Client: A phenylalanine stands out on one helix of this site, with leucines nearby. The target is a bacterial HTH cro/C1-type domain-containing protein: MSQIPLVSGTIKQLLKQRQLTYKDVAAHLQLSEASVKRMFSNEQFSLQKLENICELLQLTLCDLFEISQTQQAQISQLSAQQEQELMDNPKLFLVAVCVRDGWLFEDIVSHYRIDEFECIRLLARLDKLNMIQLLPNNNYKLLIAQDFSWIPGGPLEKYIEQQVIGKFLQGDFNQEDSYRFYLRGSYSDATISIIKRRLQQLTKEVAQLNEQDIKLPLNKRQGVGLLMAMRPWQLGQFKSMLRESPDPEGEIR

My starting minibinder is: SEYASEEDEAEAEAEARRVVARMLGARGDDEVDAVLSNYNVSFYFFYVGDDDDGNARLTVVVFYVDRRTGKASPAQVPVTVRRR

A model of the two together, with the target as the first chain:
């Protein structure tokens, strides 16, 4: 089916944001209000009427299409089945990461040991899992949000805990574009809540920056891992130095 | 008919792809896919009406985004689809 229903929805939302009504649209298009209501109900727009609506909204057609594309629903969390499928097939997971980062089909095949037929099959699998929309000529549209989260305690989290975090943290952080910092403190519950909220906000900002940068060519980007974590914690070395079972009221939380 | 069928839209898309690919540097139909692979491409179909012979006339708006630069561009392609 046509993408016009998505554009129609975007127009309705923009009108509401600008406090414009179908009466205002009718006046601008020189149509009856009934005709305008029918146009939106049927989601049937001539190109000229769509251009005139854009004029009312002070947008170009290109602006409207770009806004509409951004407003398409994106998955913010994978299902357990989707996570398990990725964990059961390392090449499927690799291609999923590549498509999240906006890689072209040709880039995947040229950079990794995945031939064209295999890559086509892996993209088709991601389409069947509703993680991408496969398009003609091995193109795709990503359906997963850049700030998606894994299922707590799910297959992806277990993989990351077992296979990724240790290797990442034991790596070389002396390079120019590297940063590692360890901080320990004793905080109130209120202070803990403040720190968590700021970490969550940074995660959202990083996802927004990534959405901007995946539009850039691969040779203008560098792969970077970013790990953010906070938990109740005591150094294991110090833990072994604790006295036996002190008065419970004196124990640290 | 009163609107474009899915078959009319598929034929119009194929023609719009050829037109836009040639605008972007394809030297023949065998280069269409290679040229367009550098872009994220979306199609919007606007049924204009039938012509005197009963063929469907559409305007296809091709919205293409350069994967390297992120630049978004539209192209309007009029297409007449022969019906059987």
């Amino acid at each position: 089916m046509s993408q016009i229903p998505l554009v129609s929805g975007t127009i309705k939302q923009l009108l509401k944001q600008r406090q414009l009504t179908y009466k205002d649209v009718a006046a601008h298009l020189q149509l009856s209000e009934a005709s305008v209501k029918r146009m939106f109900s049927n989601e049937q727009f001539s190109l000229q009427k769509l251009e005139n609506i854009c004029e009312l909204l002070q947008l170009t057609l290109c602006d409207l299409f770009e806004i509409s594309q951004t407003q398409q629903a994106q998955i913010s969390q994978l299902s357990a089945q989707q996570e398990q499928e990725l964990m059961d097939n390392p090449k499927l997971f690799l291609v999923a990461v590549c498509v999240r980062d906006g890689w072209l089909f040709e880039d995947i095949v040229s950079h990794y040991r995945i031939d064209e037929f295999e890559c086509i099959r892996l993209l088709a699998r991601l389409d069947k899992l509703n993680m991408i929309q496969l398009l003609p000529n091995n193109n795709y549209k990503l359906l997963i949000a850049q700030d998606f989260s894994w299922i707590p305690g799910g297959p992806l989290e277990k993989y990351i805990e077992q296979q990724v975090i240790g290797k990442f943290l034991q790596g070389d952080f002396n390079q120019e574009d590297s940063y590692r910092f360890y901080l320990r403190g004793s905080y109130s519950d209120a202070t803990i809540s403040i720190i968590k909220r700021r970490l969550q906000q940074l995660t959202k900002e990083v996802a927004q920056l990534n959405e901007q940068d995946i539009k850039l060519p691969l040779n203008k980007r560098q792969g970077v891992g970013l790990l953010m974590a906070m938990r109740p914690w005591q150094l294991g070395q110090f833990k072994s130095m604790l006295r036996e079972s002190p008065d419970p009221e004196g124990e640290i939380r | 008919s009163e609107y474009a069928s899915e078959e009319d839209e598929a034929e119009a898309e194929a023609e719009a792809r050829r037109v836009v690919a040639r605008m972007l540097g394809a030297r023949g139909d065998d280069e269409v896919d290679a040229v367009l692979s550098n872009y994220n491409v979306s199609f919007y179909f606007f049924y204009v009406g039938d012509d005197d012979d009963g063929n469907a006339r559409l305007t296809v708006v091709v919205f293409y985004v350069d994967r390297r630069t992120g630049k978004a561009s539209p192209a309007q392609v009029p297409v007449t689809v022969r019906r059987r």

Consultant: That is target Phe65, and the binder's three strands lie against the surface around it. Every structure and binding effect here comes from computation rather than experiment. The reference is the best design so far, initially yours.

Client: Is N40R predicted to make the binder stickier?

Consultant: No, less sticky. Binder Asn40, on the first strand, only grazes target Tyr140. With arginine there is no reliable pose, so contacts cannot explain the loss.

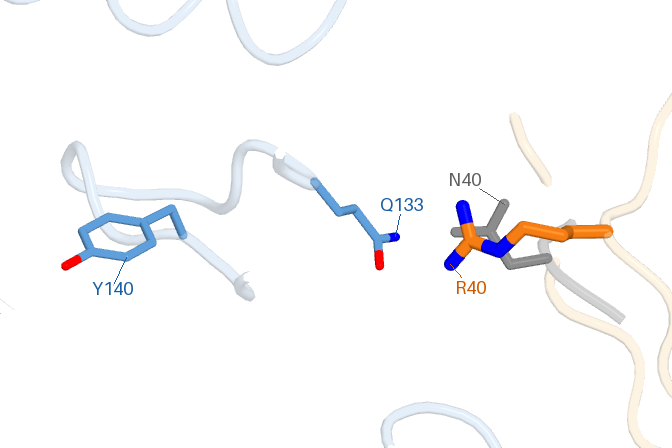
N40R near target Gln133 and Tyr140, with the old side chain gray, the new orange and the target blue. In every panel, a dashed line is a polar contact in that particular model; the text counts only contacts that most of the models share.

Client: Would a design with N40R, S42R and Y44A outcompete the reference?

Consultant: It is predicted to lose, and its placement is uncertain. Binder Ser42 and Tyr44 both hydrogen-bond to target Gln69, and the tyrosine lies against Gln3, Ile4, Val7 and Phe65. Alanine lacks that reach, but any of the changes could be responsible.

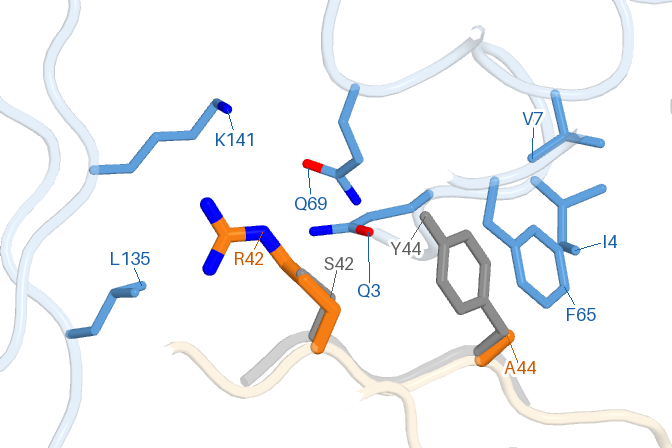
Y44A and S42R near target Gln3, Ile4, Phe65 and Gln69.

Client: Better, worse or tie for F46W, R68Y and Q76L?

Consultant: Worse, by prediction, with no dependable pose. Binder Phe46 nestles among target Ile4, Ser46, Leu47 and Leu50, while Arg68 and Gln76 hardly reach the target. Tryptophan may be too bulky, though it is not tested alone.

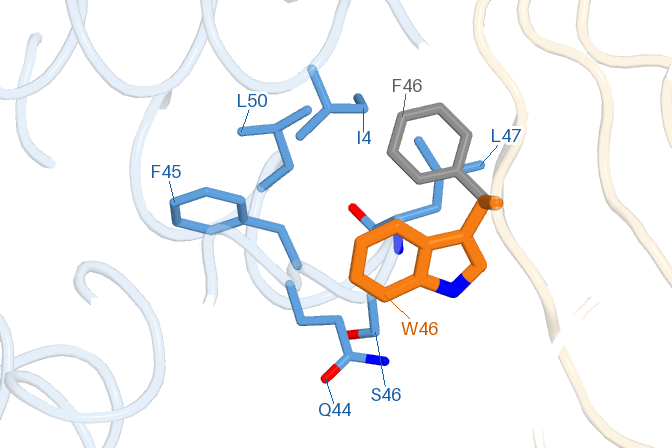
F46W near target Ile4, Ser46, Leu47 and Leu50.

Client: What happens to predicted affinity with E9F, F43Y and Y44A?

Consultant: It falls. Binder Glu9, on the first helix, and Phe43 merely brush target Ser2 and Gln3, respectively. Tyr44 has the most contact to lose, but no clear pose emerges to assign blame.

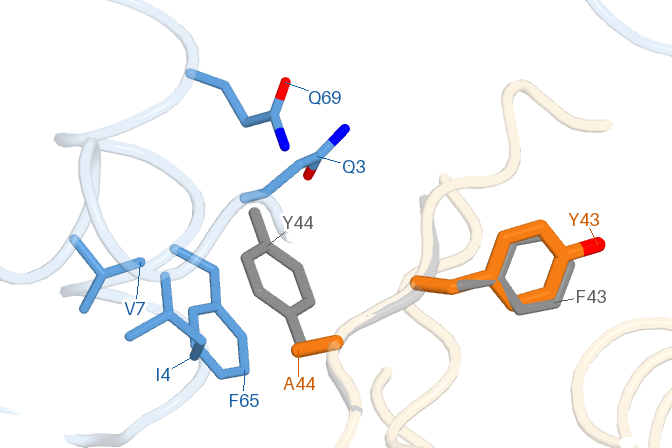
Y44A and F43Y near target Gln3, Ile4 and Phe65.

Client: Which should bind more tightly, the reference or a design with E13L, Y44V and F45Y?

Consultant: The reference, in the predictions. Binder Glu13 has no lasting contact, and binder Phe45 skims target Ser2 and Ile4. Valine cannot supply Tyr44's hydrogen bond, but the design has no settled pose and the cause stays open.

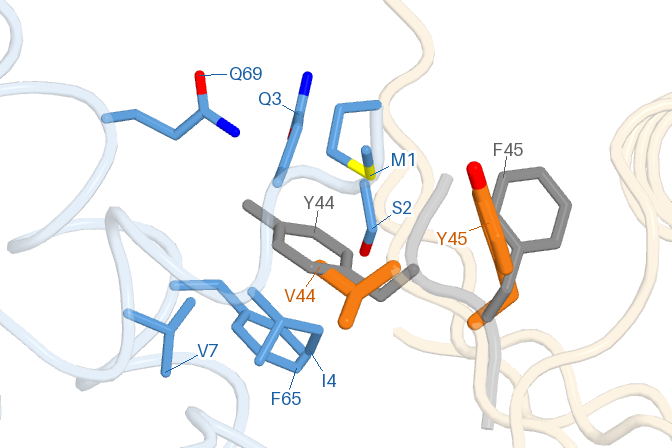
Y44V and F45Y near target Ser2, Ile4 and Gln69.

Client: Do E2S, V41L and P74L make it stickier?

Consultant: Yes, predicted stickier, so this becomes the reference. On the third strand, binder Pro74 touches only target Cys62, whereas leucine reaches Leu61, Cys62 and Phe65. The pose shifts, bringing binder Ala72 against target Glu66. Positions 2 and 41 have no consistent contact before or after, so fuller hydrophobic packing at 74 is the likeliest explanation, though not isolated.

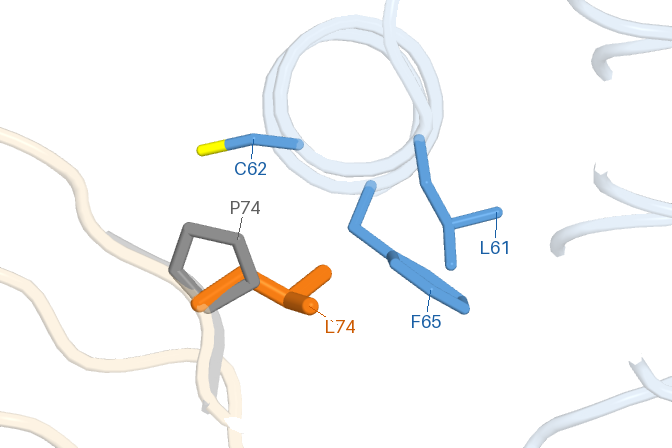
P74L near target Leu61, Cys62 and Phe65.

Client: Would Y44T, F46I and Q76K together outcompete that reference?

Consultant: They are predicted to lose badly, with no trustworthy pose. Two first-strand rings covering target Ile4, Leu47 and Phe65 become short, branched side chains, which may pack poorly. Binder Gln76, now hydrogen-bonded to target Glu51, cannot be judged separately.

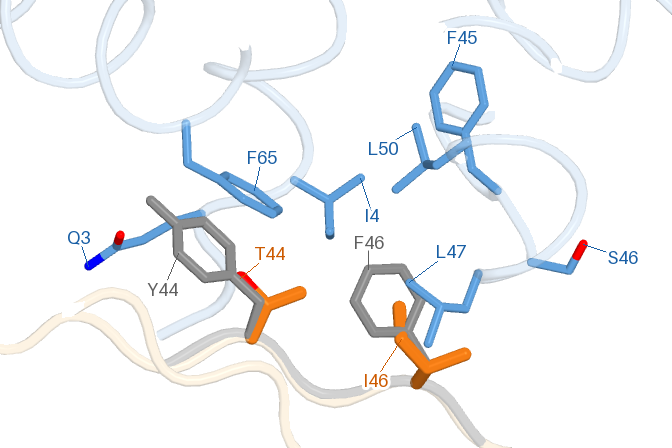
Y44T and F46I near target Ile4, Leu47 and Phe65.

Client: How would you tag F63W: better, worse or tie?

Consultant: Predicted worse. On the second strand, either ring meets target Cys62, Phe65, Glu66 and Gln69. However, the pose moves and binder Ala72 leaves target Glu66. The larger ring may displace its neighbors without gaining partners.

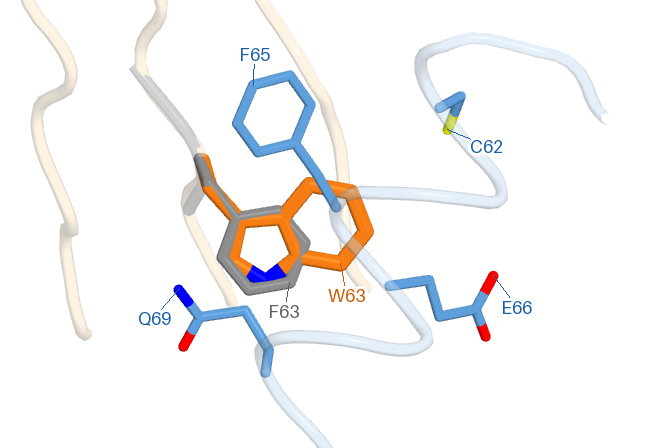
F63W near target Cys62, Phe65, Glu66 and Gln69.

Client: Describe the effect of F46N, T59W and L74Y on predicted affinity.

Consultant: It falls sharply, leaving no reliable pose. Binder Phe46 and Thr59 both rest on target Leu47, and Leu74 covers Leu61, Cys62 and Phe65. Polar asparagine could suit this oily surface poorly, and the two large rings could crowd it.

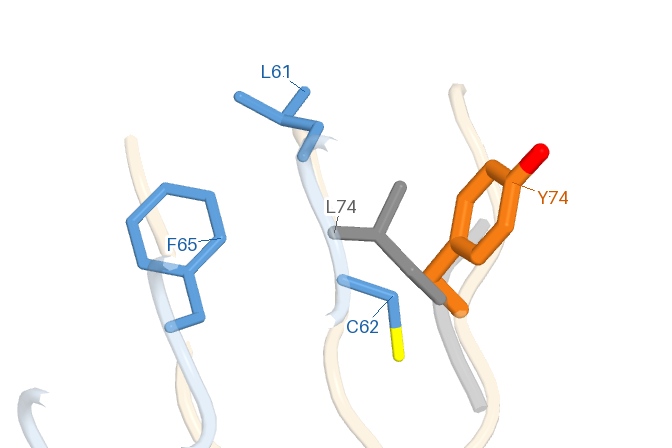
L74Y near target Leu61, Cys62 and Phe65.

Client: Compare F46R with the reference: which binds more tightly?

Consultant: The reference, by a wide predicted margin. Binder Phe46 sits against target Ile4, Phe45, Ser46, Leu47 and Leu50, and arginine yields no credible pose. This single change shows that the position matters, probably because a largely hydrophobic patch cannot compensate for burying a charge.

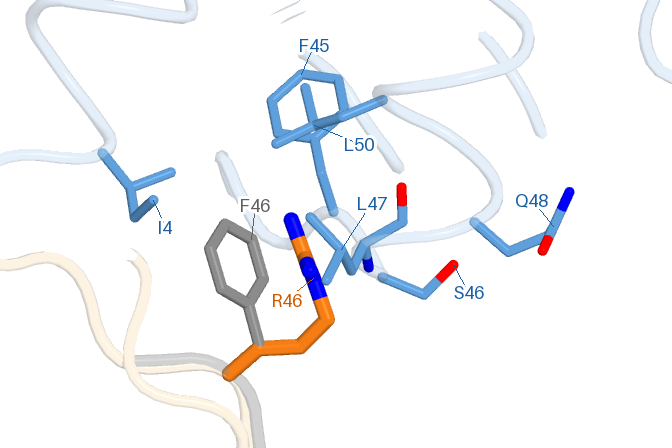
F46R near target Ile4, Phe45, Leu47 and Leu50.

Client: Is the binder stickier with T59I, V61T and F63H?

Consultant: No, it is predicted to be far less sticky, with its placement unresolved. These second-strand positions span target Leu47, Phe65 and their surroundings. Threonine and histidine introduce polar groups where binder Val61 and Phe63 meet target Phe65, a plausible cost, though T59I may contribute.

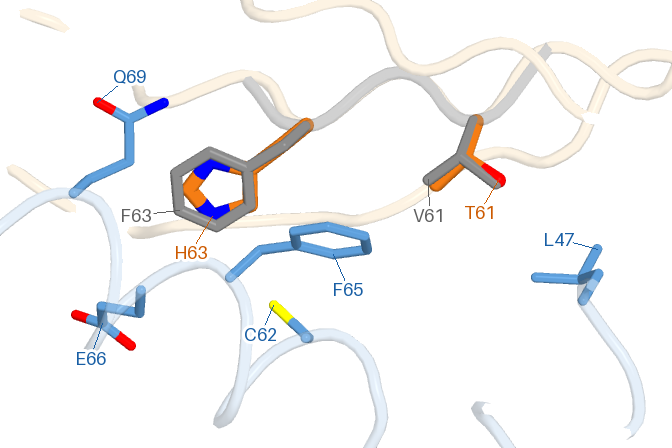
F63H and V61T near target Leu47, Cys62 and Phe65.

Client: Would Q76K alone outcompete the reference?

Consultant: Yes, it is predicted to, and it becomes the reference. Binder Gln76's hydrogen bond with target Glu51 turns into a salt bridge, so complementary charge probably explains the gain. That suggests the earlier loss involving Q76K came from the accompanying changes.

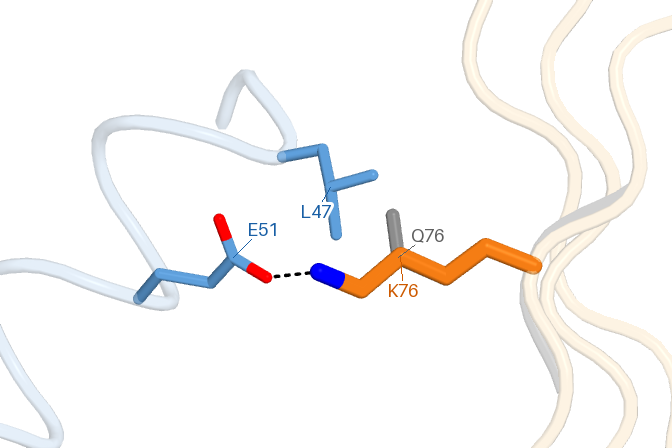
Q76K near target Leu47 and Glu51.

Client: Better, worse or tie for F45L, F46A and R67Q?

Consultant: Far worse, by prediction, and no firm pose remains. Binder Phe45 just grazes target Ser2, and loop residue Arg67 has no stable partner. Removing Phe46's ring from target Ile4, Leu47 and Leu50 is therefore the main suspect.

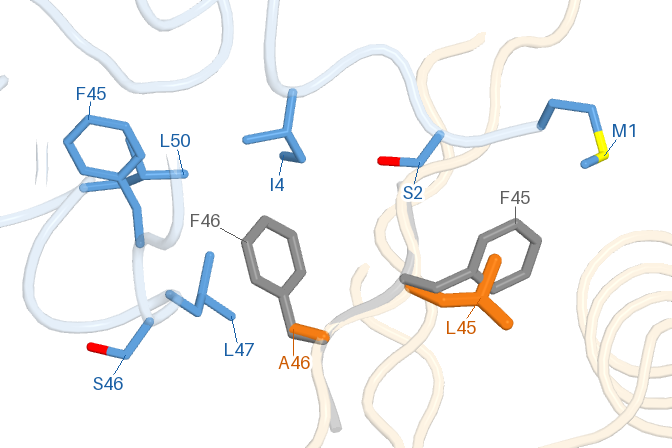
F46A and F45L near target Ser2, Ile4, Leu47 and Leu50.

Client: How does predicted affinity respond to N40R, S42R and R67F?

Consultant: It holds about steady, so the reference stays. Binder positions 40 and 67 previously have no regular partners. Arg40 now lies against target Asp127, Gln133 and Leu134, hydrogen-bonding to the Leu134 backbone, and Phe67 also meets Leu134. Arg42 keeps serine's hydrogen bond to target Gln69 and adds a salt bridge and backbone hydrogen bond with Asp127. The pose shifts and binder Phe63 loses Gln69, but the contacts don't fully explain the tie.

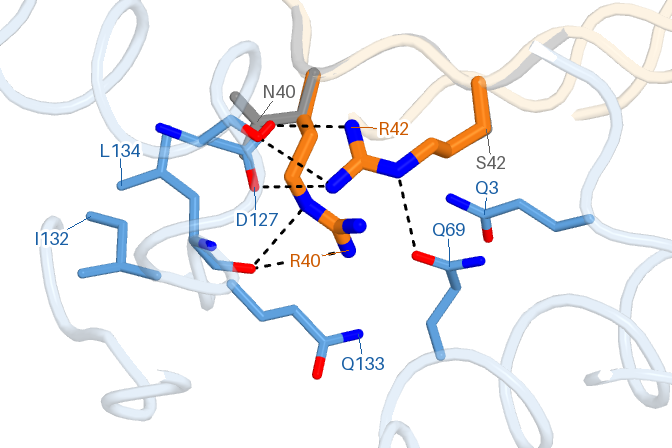
S42R and N40R near target Gln69, Asp127, Gln133 and Leu134.

Client: Which binds more tightly, the reference or a design with D33E, F43L and F46Y?

Consultant: The reference is predicted to, by far; the new design has no convincing pose. Binder Asp33, on the second helix, and Phe43 make no sustained contact. Even tyrosine's added hydroxyl may be unwelcome beside target Leu47 and Leu50, although the other changes could affect folding.

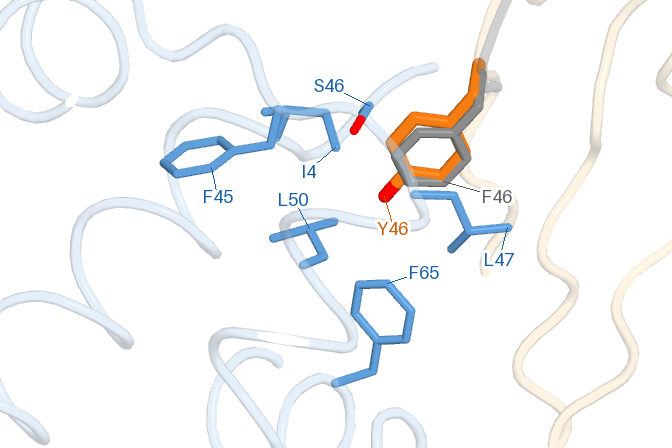
F46Y near target Ile4, Leu47 and Leu50.

Client: Do N40R, Y44A and R67F make the binder stickier?

Consultant: Yes, predicted stickier, and all three are kept. Binder Arg40 gains a salt bridge with target Asp127, a hydrogen bond to Gln69 and contact with Gln133. Phe67, unlike the arginine it replaces, settles against target Ala124, Asp127, Lys128 and Leu134. Ala44 gives up tyrosine's Gln69 bond and Gln3 contact but touches Ile4 and Phe65.

The pose shifts: binder Ser42 meets target Gln3, binder Phe43 forms a backbone-to-backbone hydrogen bond with Gln3, and binder Phe46 regains target Phe45. Perhaps alanine lets the strand move closer when other contacts support it. N40R and Y44A both appear in earlier losing designs, so the benefit seems to depend on context.

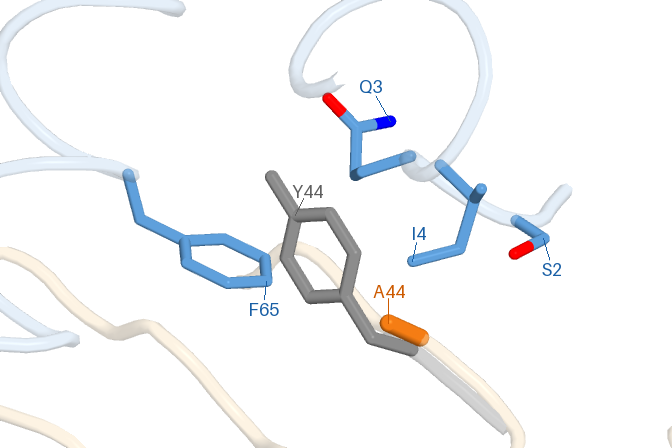
Y44A near target Ser2, Gln3, Ile4 and Phe65.

Client: Which design is best overall?

Consultant: That last one, carrying E2S, N40R, V41L, Y44A, R67F, P74L and Q76K. It is predicted to bind far better than the start, with a confidently modelled interface: SSYASEEDEAEAEAEARRVVARMLGARGDDEVDAVLSNYRLSFAFFYVGDDDDGNARLTVVVFYVDFRTGKASLAKVPVTVRRR

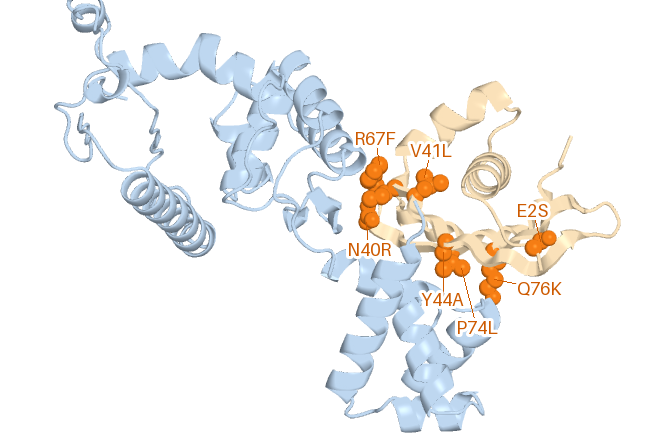
The final complex, with the target pale blue, the binder pale orange and side chains that differ from the start as orange spheres.

Client: What does this target want from a binder?

Consultant: The predictions favor a hydrophobic center: binder Phe46 against target Ile4, Leu47 and Leu50, with binder Val61, Phe63 and Leu74 around target Phe65. At the edges they favor lysine at 76 facing target Glu51 and, as a combination, arginine at 40 facing Asp127, alanine at 44 and phenylalanine at 67 by Leu134.

They disfavor arginine at 46, and every other replacement there also belongs to a losing design. They also disfavor tryptophan at 63 and, less certainly, polar groups at 61 and 63 or shrinking Tyr44 without supporting changes.